# Designing a minibinder against thymidine kinase

The target was thymidine kinase from Bacillota.

Target sequence: MAKLYFRYGAMNSGKSLQLLTVAYNYEEQGKSVLLLRPSIDTRTTDGCIESRLGIKKPCITINRNENIMQLIYERDLNPDVILIDESQFLTKEQVKELNTLAWEMNIAVLCYGLKNSAIDGELFEGSEALLYYADDFQEIKTTCQYCSSKANMNLKLINNKPVRDGEVVQIGDVKESIDNVKFLSVCKKHYYEYEEVK

Starting binder sequence: NEEFAEKILRKLERRLLKYAKDDEEARKRVKKLIKKAKKEMADFSDEERKEIAYMLWIFFLRQENKEGPKRFLSLIEKFFKRIFKRFRKR

Structure prediction before any mutation:
């Protein structure tokens, strides 16, 4: 029985590089790999998963309205493993499909993404569902932008001011149309006390 | 006009009959399996029928060419029974 994995880390923790390394390792064994990237933008086309080091592979982009099992059928795919980047953007229903693909269909599923949203006290929908359904968890550790503590929080800045309330996911969060939207990986101290940090 | 789930079941039947081509008992089992699947699906919503159909197809592909014909058909029959039982409990 294959497993559903949730491998979570802060931004810039090397998640995409780890994902791509796993993809190449499966392909080296002669296994078929399906690379998916969920999107909140319905007009997105297929693209690439790219690491900070410039290593990249083509992927299929899925939007929130798409059924993963339907995609597998329509694209005539037969994967041994499914690797998902940006897994925080999955819907709960998509995570349920992945759970079924893992334990009933014997297709390994590795989800890479954020855990915490920038909104205080709120998880991303996909991350919340993965915390329930996944069989295995791995934290990909990185350090706070401003100190040596572990980065556990996702700090959103608009015009250099922290935003800790509102919608968990907004279209502007993934587009360059808003010039001063930034996300930083920080510890709890720097998440709650940003404007007071030196 | 044709329901999407029934389209998948027909495609699946054709592929299974191809595996059973020389064995009349196996061919009868395939036809009985698909007829029963159509009957079972009648009790589910359109959305559930699509989901079941995708699952049956994906499982078929995962098992295709891994076993001899008799074991392969038995695995498919067991999976169909399990999936319909599970959906009835939802």
């Amino acid at each position: 029985m294959a497993k559903l994995y949730f491998r979570y880390g802060a931004m810039n923790s090397g998640k995409s590089l780890q994902l791509l390394t796993v993809a190449y390792n499966y392909e080296e064994q002669g296994k078929s790999v399906l690379l998916l990237r969920p999107s909140i933008d319905t007009r997105t086309t297929d693209g690439c998963i790219e690491s900070r080091l410039g290593i990249k592979k083509p992927c299929i982009t899925i939007n929130r309205n798409e059924n993963i099992m339907q995609l597998i059928y329509e694209r005539d795919l037969n994967p041994d493993v499914i690797l998902i980047d940006e897994s925080q953007f999955l819907t709960k229903e998509q995570v349920k499909e992945l759970n079924t693909l893992a334990w009933e269909m014997n297709i390994a599923v590795l989800c890479y993404g954020l855990k915490n949203s920038a909104i205080d006290g709120e998880l991303f929908e996909g991350s919340e569902a993965l915390l329930y359904y996944a069989d295995d968890f791995q934290e990909i550790k990185t350090t706070c932008q401003y100190c040596s503590s572990k980065a556990n929080m996702n700090l959103k800045l608009i015009n250099n001011k922290p935003v800790r309330d509102g919608e968990v996911v907004q279209i502007g969060d993934v587009k360059e149309s808003i010039d001063n939207v930034k996300f930083l990986s920080v510890c709890k101290k720097h998440y709650y006390e940003y404007e007071e940090v030196k | 006009n044709e329901e999407f789930a029934e389209k998948i079941l027909r495609k699946l039947e054709r592929r299974l009959l191809k595996y059973a081509k020389d064995d009349e008992e196996a061919r009868k089992r395939v036809k009985k399996l698909i007829k029963k699947a159509k009957k079972e699906m009648a009790d589910f919503s359109d959305e559930e029928r699509k989901e079941i159909a995708y699952m049956l197809w994906i499982f078929f592909l995962r098992q295709e060419n891994k076993e001899g014909p008799k074991r392969f058909l038995s695995l498919i029959e067991k999976f169909f029974k399990r999936i319909f039982k599970r959906f009835r409990k939802r």

All structures here were modeled, and every binding outcome is a prediction drawn from them, not a measurement.

## The target's Y73 and the loop beyond it

Trial 1 made the replacement L61->K in the binder's third helix, and predicted affinity rose. Leucine had only grazed the target's L77 and N78, whereas lysine formed a salt bridge with D76 and a backbone hydrogen bond to N78. A positive charge probably suited this acidic loop well enough to outweigh the loss of binder I58's contact with target L101 and binder F59's with target M105. This design became the template, the running best against which trials were compared.

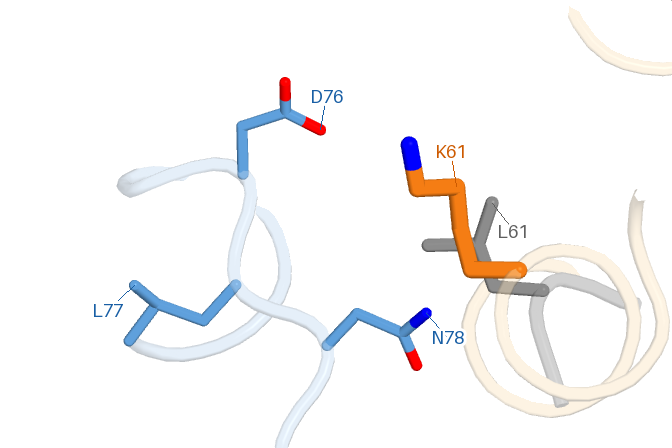
L61->K beside target D76, L77 and N78, with the old side chain in gray, the new one in orange and target residues in blue. Only one of the repeated predictions is pictured each time, with dashes for its possible hydrogen bonds; the discussion ignores those that don't recur across predictions.

In trial 2, I8->V in the first helix left predicted affinity about where it was. Valine lay against the target's Y73 just as isoleucine had, so the extra carbon seemed dispensable. The template kept I8.

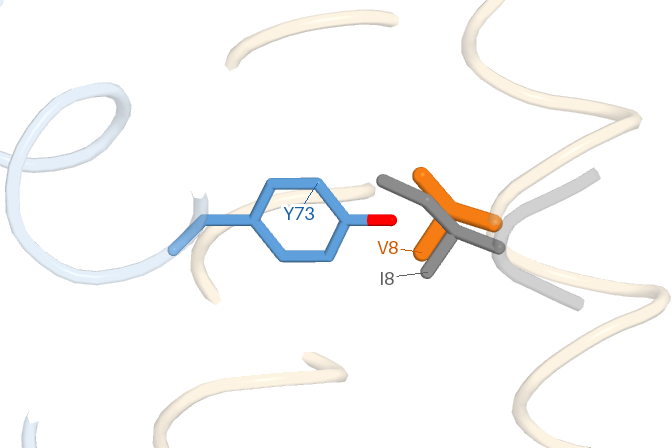
I8->V next to target Y73.

## The patch around target M69 and M105

Trial 3 combined I8->V and K11->R in the first helix with M55->R in the third, and the calculation showed no real preference. V8 still met the target's Y73, while R11 turned a glancing contact with that ring into packing and a hydrogen bond, and also paired with target D76. R55 formed a salt bridge with target E104. Gains and losses may have canceled, since binder K61 gave up its own bridge to D76 and binder F79 left target M105. None of the replacements was kept.

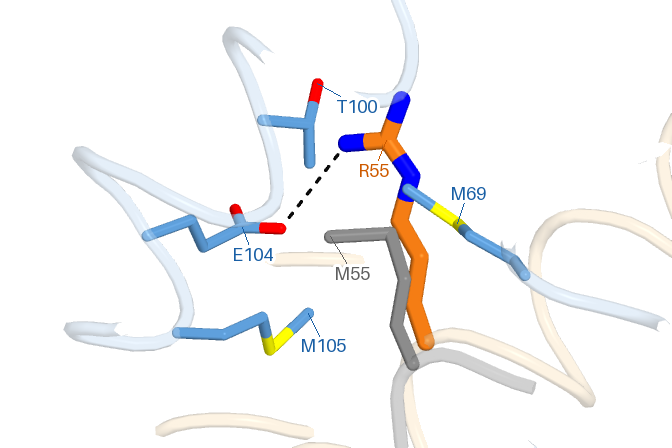
M55->R among target M69, T100, E104 and M105.

Trial 4 made M55->R alone, and predicted affinity again held level. Arginine preserved methionine's contacts with target M69, T100 and M105, as its long aliphatic stem allows, and exchanged packing against E104 for a salt bridge. However, binder R82 lost its bridge to E104, and K61 its bridge to target D76. The charge pairs seemed to have been rearranged without net benefit, and the template stayed as it was.

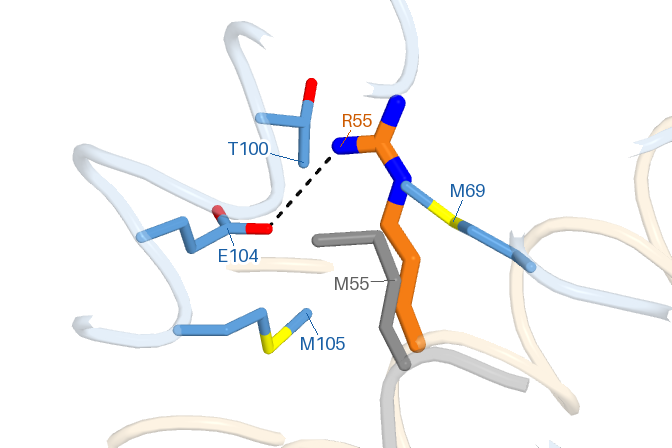
The single replacement M55->R with target M69, T100, E104 and M105.

## The target's acidic loop and its neighbors

With R62->L in the third helix, trial 5 lowered predicted affinity. Arginine had hydrogen-bonded to the target backbone at P79, M105 and N106, formed a salt bridge with D80 and rested against I107. Leucine retained only the I107 contact. A hydrocarbon side chain can neither donate hydrogen bonds nor balance a carboxylate, which likely explained the fall.

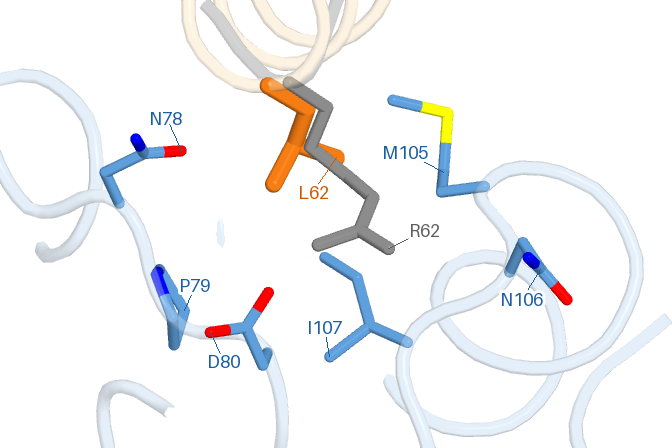
R62->L facing target N78, P79, D80, M105, N106 and I107.

Trial 6 introduced K11->Y in the first helix, with little effect on predicted affinity. Lysine had only brushed the target's Y73, and tyrosine found no lasting partner. Elsewhere, binder W57 gained contacts with target I72 and D76, while binder R86 lost its packing against target W103 and E104. K11 remained in the template.

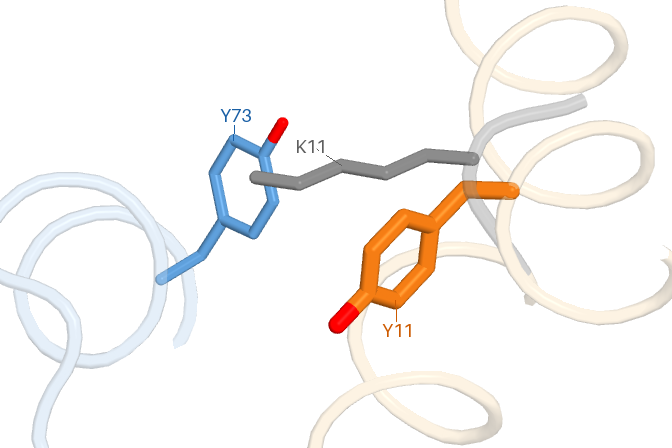
K11->Y near target Y73.

The calculation was indifferent to K61->R in trial 7. Arginine reproduced lysine's salt bridge with target D76 and its backbone hydrogen bond to N78, adding some packing against N78. Either long, basic side chain appeared to serve this loop, and lysine was retained.

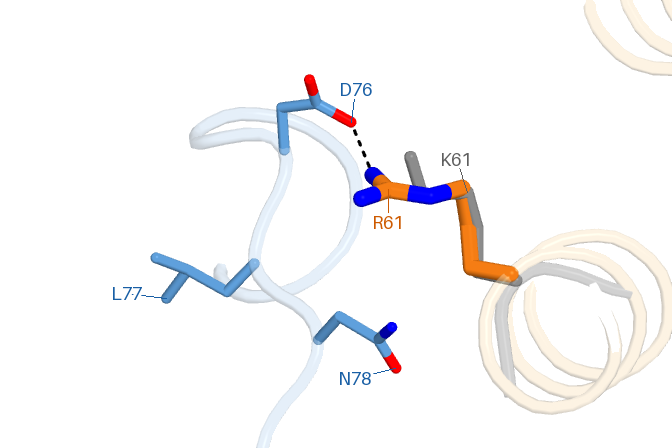
K61->R alongside target D76, L77 and N78.

## The target helix bearing W103 and E104

Trial 8 brought together M55->E in the third helix and F79->R and R86->F in the fourth, and predicted affinity fell sharply. E55 still touched target M69 and M105, but lost T100 and placed a negative charge close to E104. R79 traded phenylalanine's contact with M105 for a salt bridge to E104. F86 made no stable contact, where arginine had lain against target W103 and paired with E104. Binder K61 also lost its bridge to target D76. Charge repulsion and the loss of R86 were plausible causes, though the trial could not separate the replacements.

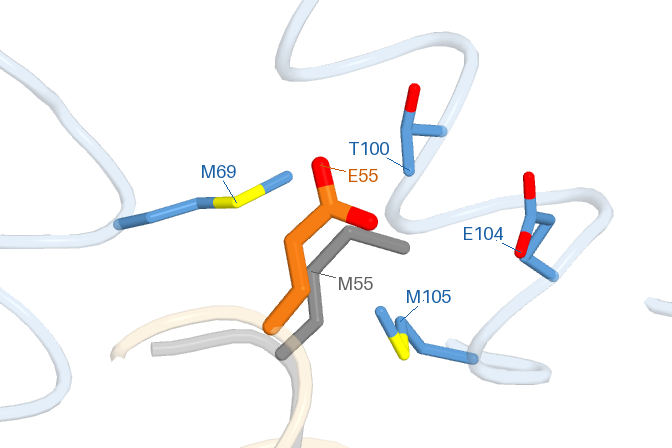
M55->E with target M69, T100, E104 and M105.

## The target helix bearing M69, Q70 and Y73

In trial 9, Y54->H in the third helix was neither favored nor disfavored by the calculation. Histidine covered the same target residues as tyrosine, M69, Q70 and Y73, suggesting that a smaller ring could fill the site and that the tyrosine hydroxyl was not essential. The template kept Y54.

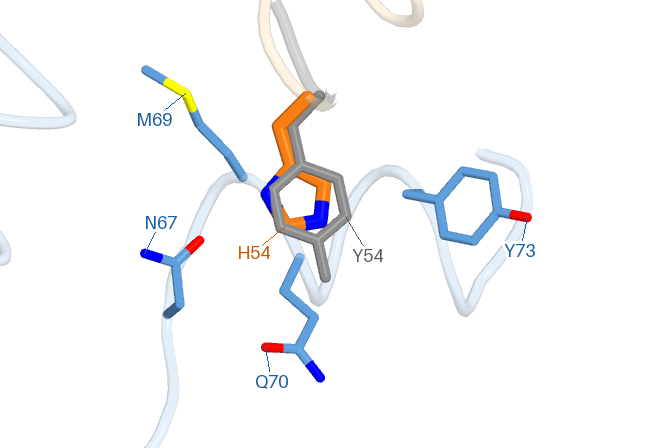
Y54->H beside target N67, M69, Q70 and Y73.

Trial 10 made Y54->Q at the same position, and predicted affinity fell. Glutamine stayed against target M69 and Q70 but lost Y73. New hydrogen bonds from binder K11 to Y73 and from binder K50 to Q70 did not make up the difference. A slender, polar side chain probably covered this face of the helix less well than either ring.

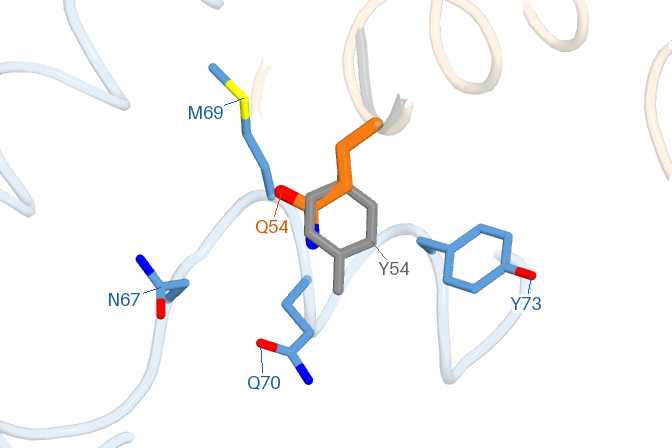
Y54->Q beside target N67, M69, Q70 and Y73.

Y54->D and W57->D in the third helix, together with I83->Y in the fourth, were strongly disfavored by the calculation in trial 11. In the template, Y54 and W57 had both leaned on the target's Y73, while I83 had scarcely reached E104. The variant could not be placed reliably on the target, so its contacts were unknown. Exchanging large aromatics for short carboxylates near an acidic surface could well have been costly, but no single replacement could be blamed.

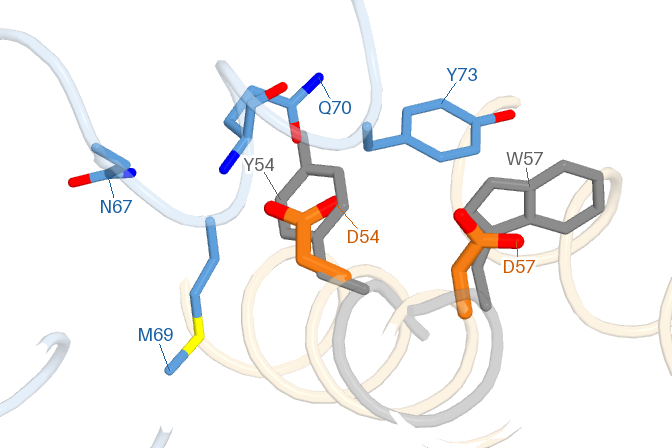
Y54->D and W57->D with target N67, M69, Q70 and Y73.

## The target loops at D80 and N106

Trial 12 made R62->Y, which the calculation disfavored. Tyrosine kept the contact with target I107 and a hydrogen bond to the N106 backbone, but lost the bonds to P79 and M105 and the salt bridge with D80. Binder K66 picked up D80 instead, without restoring predicted affinity.

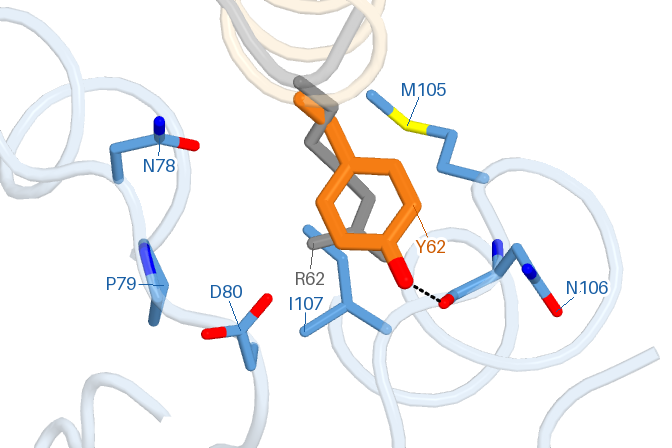
R62->Y facing target N78, P79, D80, M105, N106 and I107.

After R62->K in trial 13, predicted affinity was essentially unchanged. Lysine hydrogen-bonded to the target's N106 backbone and lay against N106 and I107. Like tyrosine, it lacked the D80 bridge and the bonds to P79 and M105, so the contacts did not readily explain why it fared better. Across arginine, lysine, leucine and tyrosine, the simplest inference was that positive charge here mattered more than any particular bond. The template retained R62.

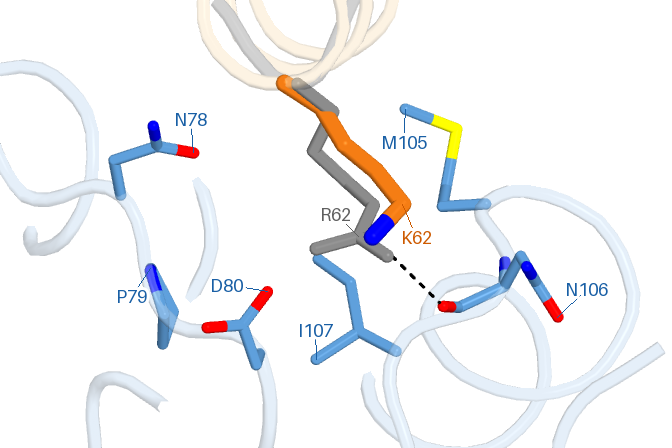
R62->K facing target N78, P79, D80, M105, N106 and I107.

## The hydrophobic center and its margins

Predicted affinity fell in trial 14, with F79->L in the fourth helix. Phenylalanine had reached the target's M105, whereas leucine held no consistent contact. Binder F59 gained a contact with M105, but binder R82 lost its salt bridge to target E104. Leucine may have been too short to support this edge of the interface.

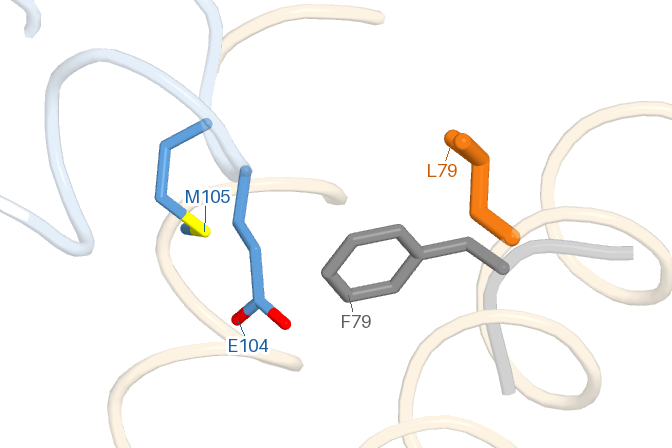
F79->L near target E104 and M105.

Trial 15 placed Y54->A, M55->P and K61->P in the third helix, and predicted affinity dropped steeply. The original side chains had covered the target from M69 and Y73 across to M105, and paired with D76. The model gave no trustworthy arrangement for the new complex. Besides removing those side chains, the replacements may have distorted the main binding helix, since proline lacks the amide hydrogen needed for helical hydrogen bonding. Their separate effects remained unresolved.

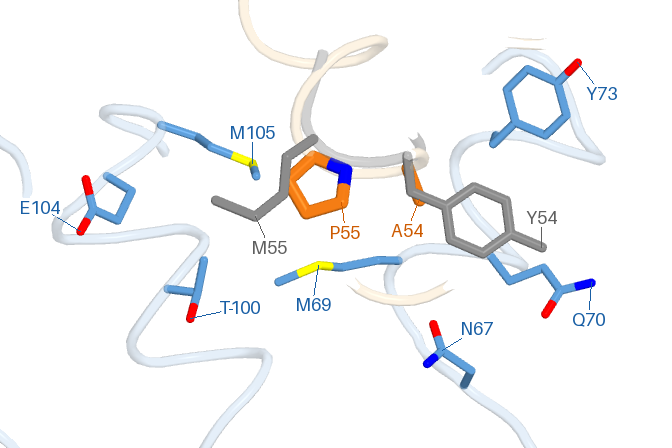
M55->P and Y54->A with target N67, M69, Q70, Y73, T100, E104 and M105.

Trial 16 combined I8->V, Y54->L and M55->R, and the calculation favored the result. V8 kept the contact with target Y73, and L54 covered M69, Q70 and Y73 as tyrosine had. R55 lay along target M69, T100 and M105 and paired with E104. Binder K50 gained a hydrogen bond to Q70, and binder I58 and F59 recovered target L101 and M105, respectively. Against that, binder F79 left M105, R82 lost its bridge to E104, and R86 stopped packing against E104.

I8->V and M55->R had each been neutral alone, but Y54->L was never tried by itself, so the gain could have come from leucine or from the combination. It may have helped that binder K61 kept its bridge to target D76, unlike in the earlier R55 variants. All three replacements entered the template.

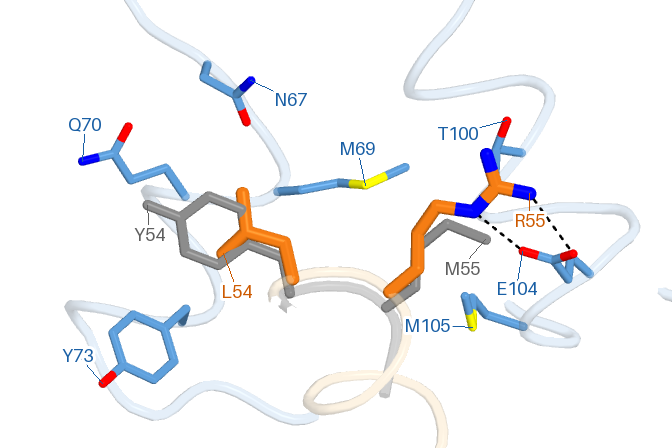
M55->R and Y54->L with target N67, M69, Q70, Y73, T100, E104 and M105.

K18->E in the first helix made no appreciable difference to predicted affinity in trial 17. Neither side chain engaged the target in any sustained way, which probably explained why a charge reversal was tolerated. It was not carried forward.

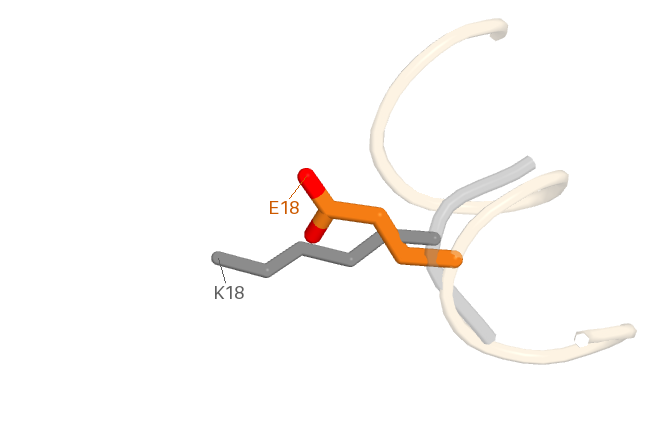
K18->E, with no target residue near enough to be drawn.

Trial 18 joined K50->F and L54->F in the third helix to F79->Y in the fourth, and was heavily disfavored by the calculation. F50 touched target N67, M69 and Q70 but gave up lysine's hydrogen bond to Q70. F54 kept M69 but left Q70 and Y73 for target I72, L101 and M105, while Y79 lost phenylalanine's contact with target E104. Binder R55 and I58 both lost M69, and R55 also lost target T100. The ring at position 54 may have crowded its neighbors out of the center, although its effect was not isolated.

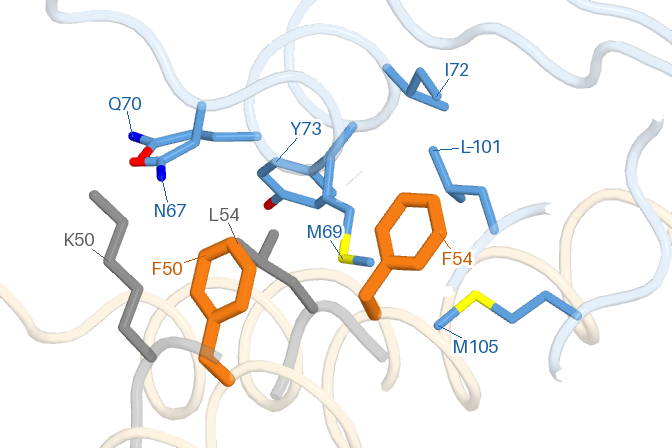
L54->F and K50->F among target N67, M69, Q70, I72, Y73, L101 and M105.

## The interface as a whole

The best design was the template from trial 16, carrying I8->V, Y54->L, M55->R and L61->K. Its predicted affinity was far above that of the starting binder, and its interface was modeled with confidence.

Final binder sequence: NEEFAEKVLRKLERRLLKYAKDDEEARKRVKKLIKKAKKEMADFSDEERKEIALRLWIFFKRQENKEGPKRFLSLIEKFFKRIFKRFRKR

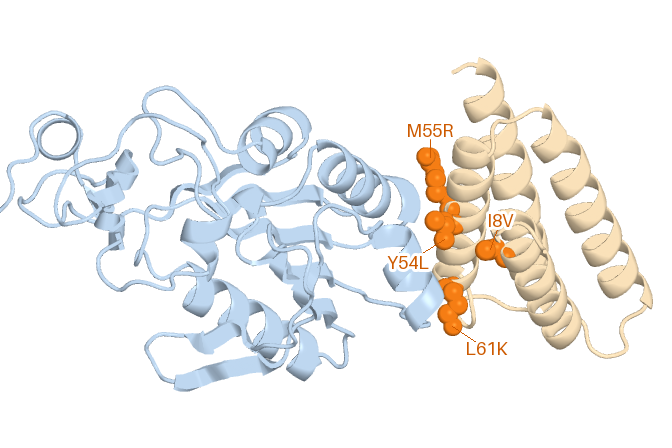
The final complex, with the target in pale blue, the binder in pale orange and side chains that differ from the start as orange spheres.

The predictions favored a binder whose third helix laid hydrophobic side chains across the target's M69, Y73 and M105. Position 54 did best with leucine, in combination, and accepted tyrosine or histidine, all of which reached Y73. Binder F4, K11, W57 and either valine or isoleucine at position 8 also met that ring. Binder I58 and F59 occupied the center near target M105, though neither was varied.

Around this patch, the calculation preferred long, basic side chains on the binder: lysine or arginine at 61 beside target D76, and at 62 between the target's D80 and N106 loops. Near target E104, it accepted methionine or arginine at 55 and preferred phenylalanine to leucine at 79, and the best design retained R86.

The predictions argued against uncharged residues at binder position 62 and glutamine at 54. They also disfavored combinations that put acidic residues on the binding face, prolines in the third helix, or phenylalanines at 50 and 54 together with tyrosine at 79.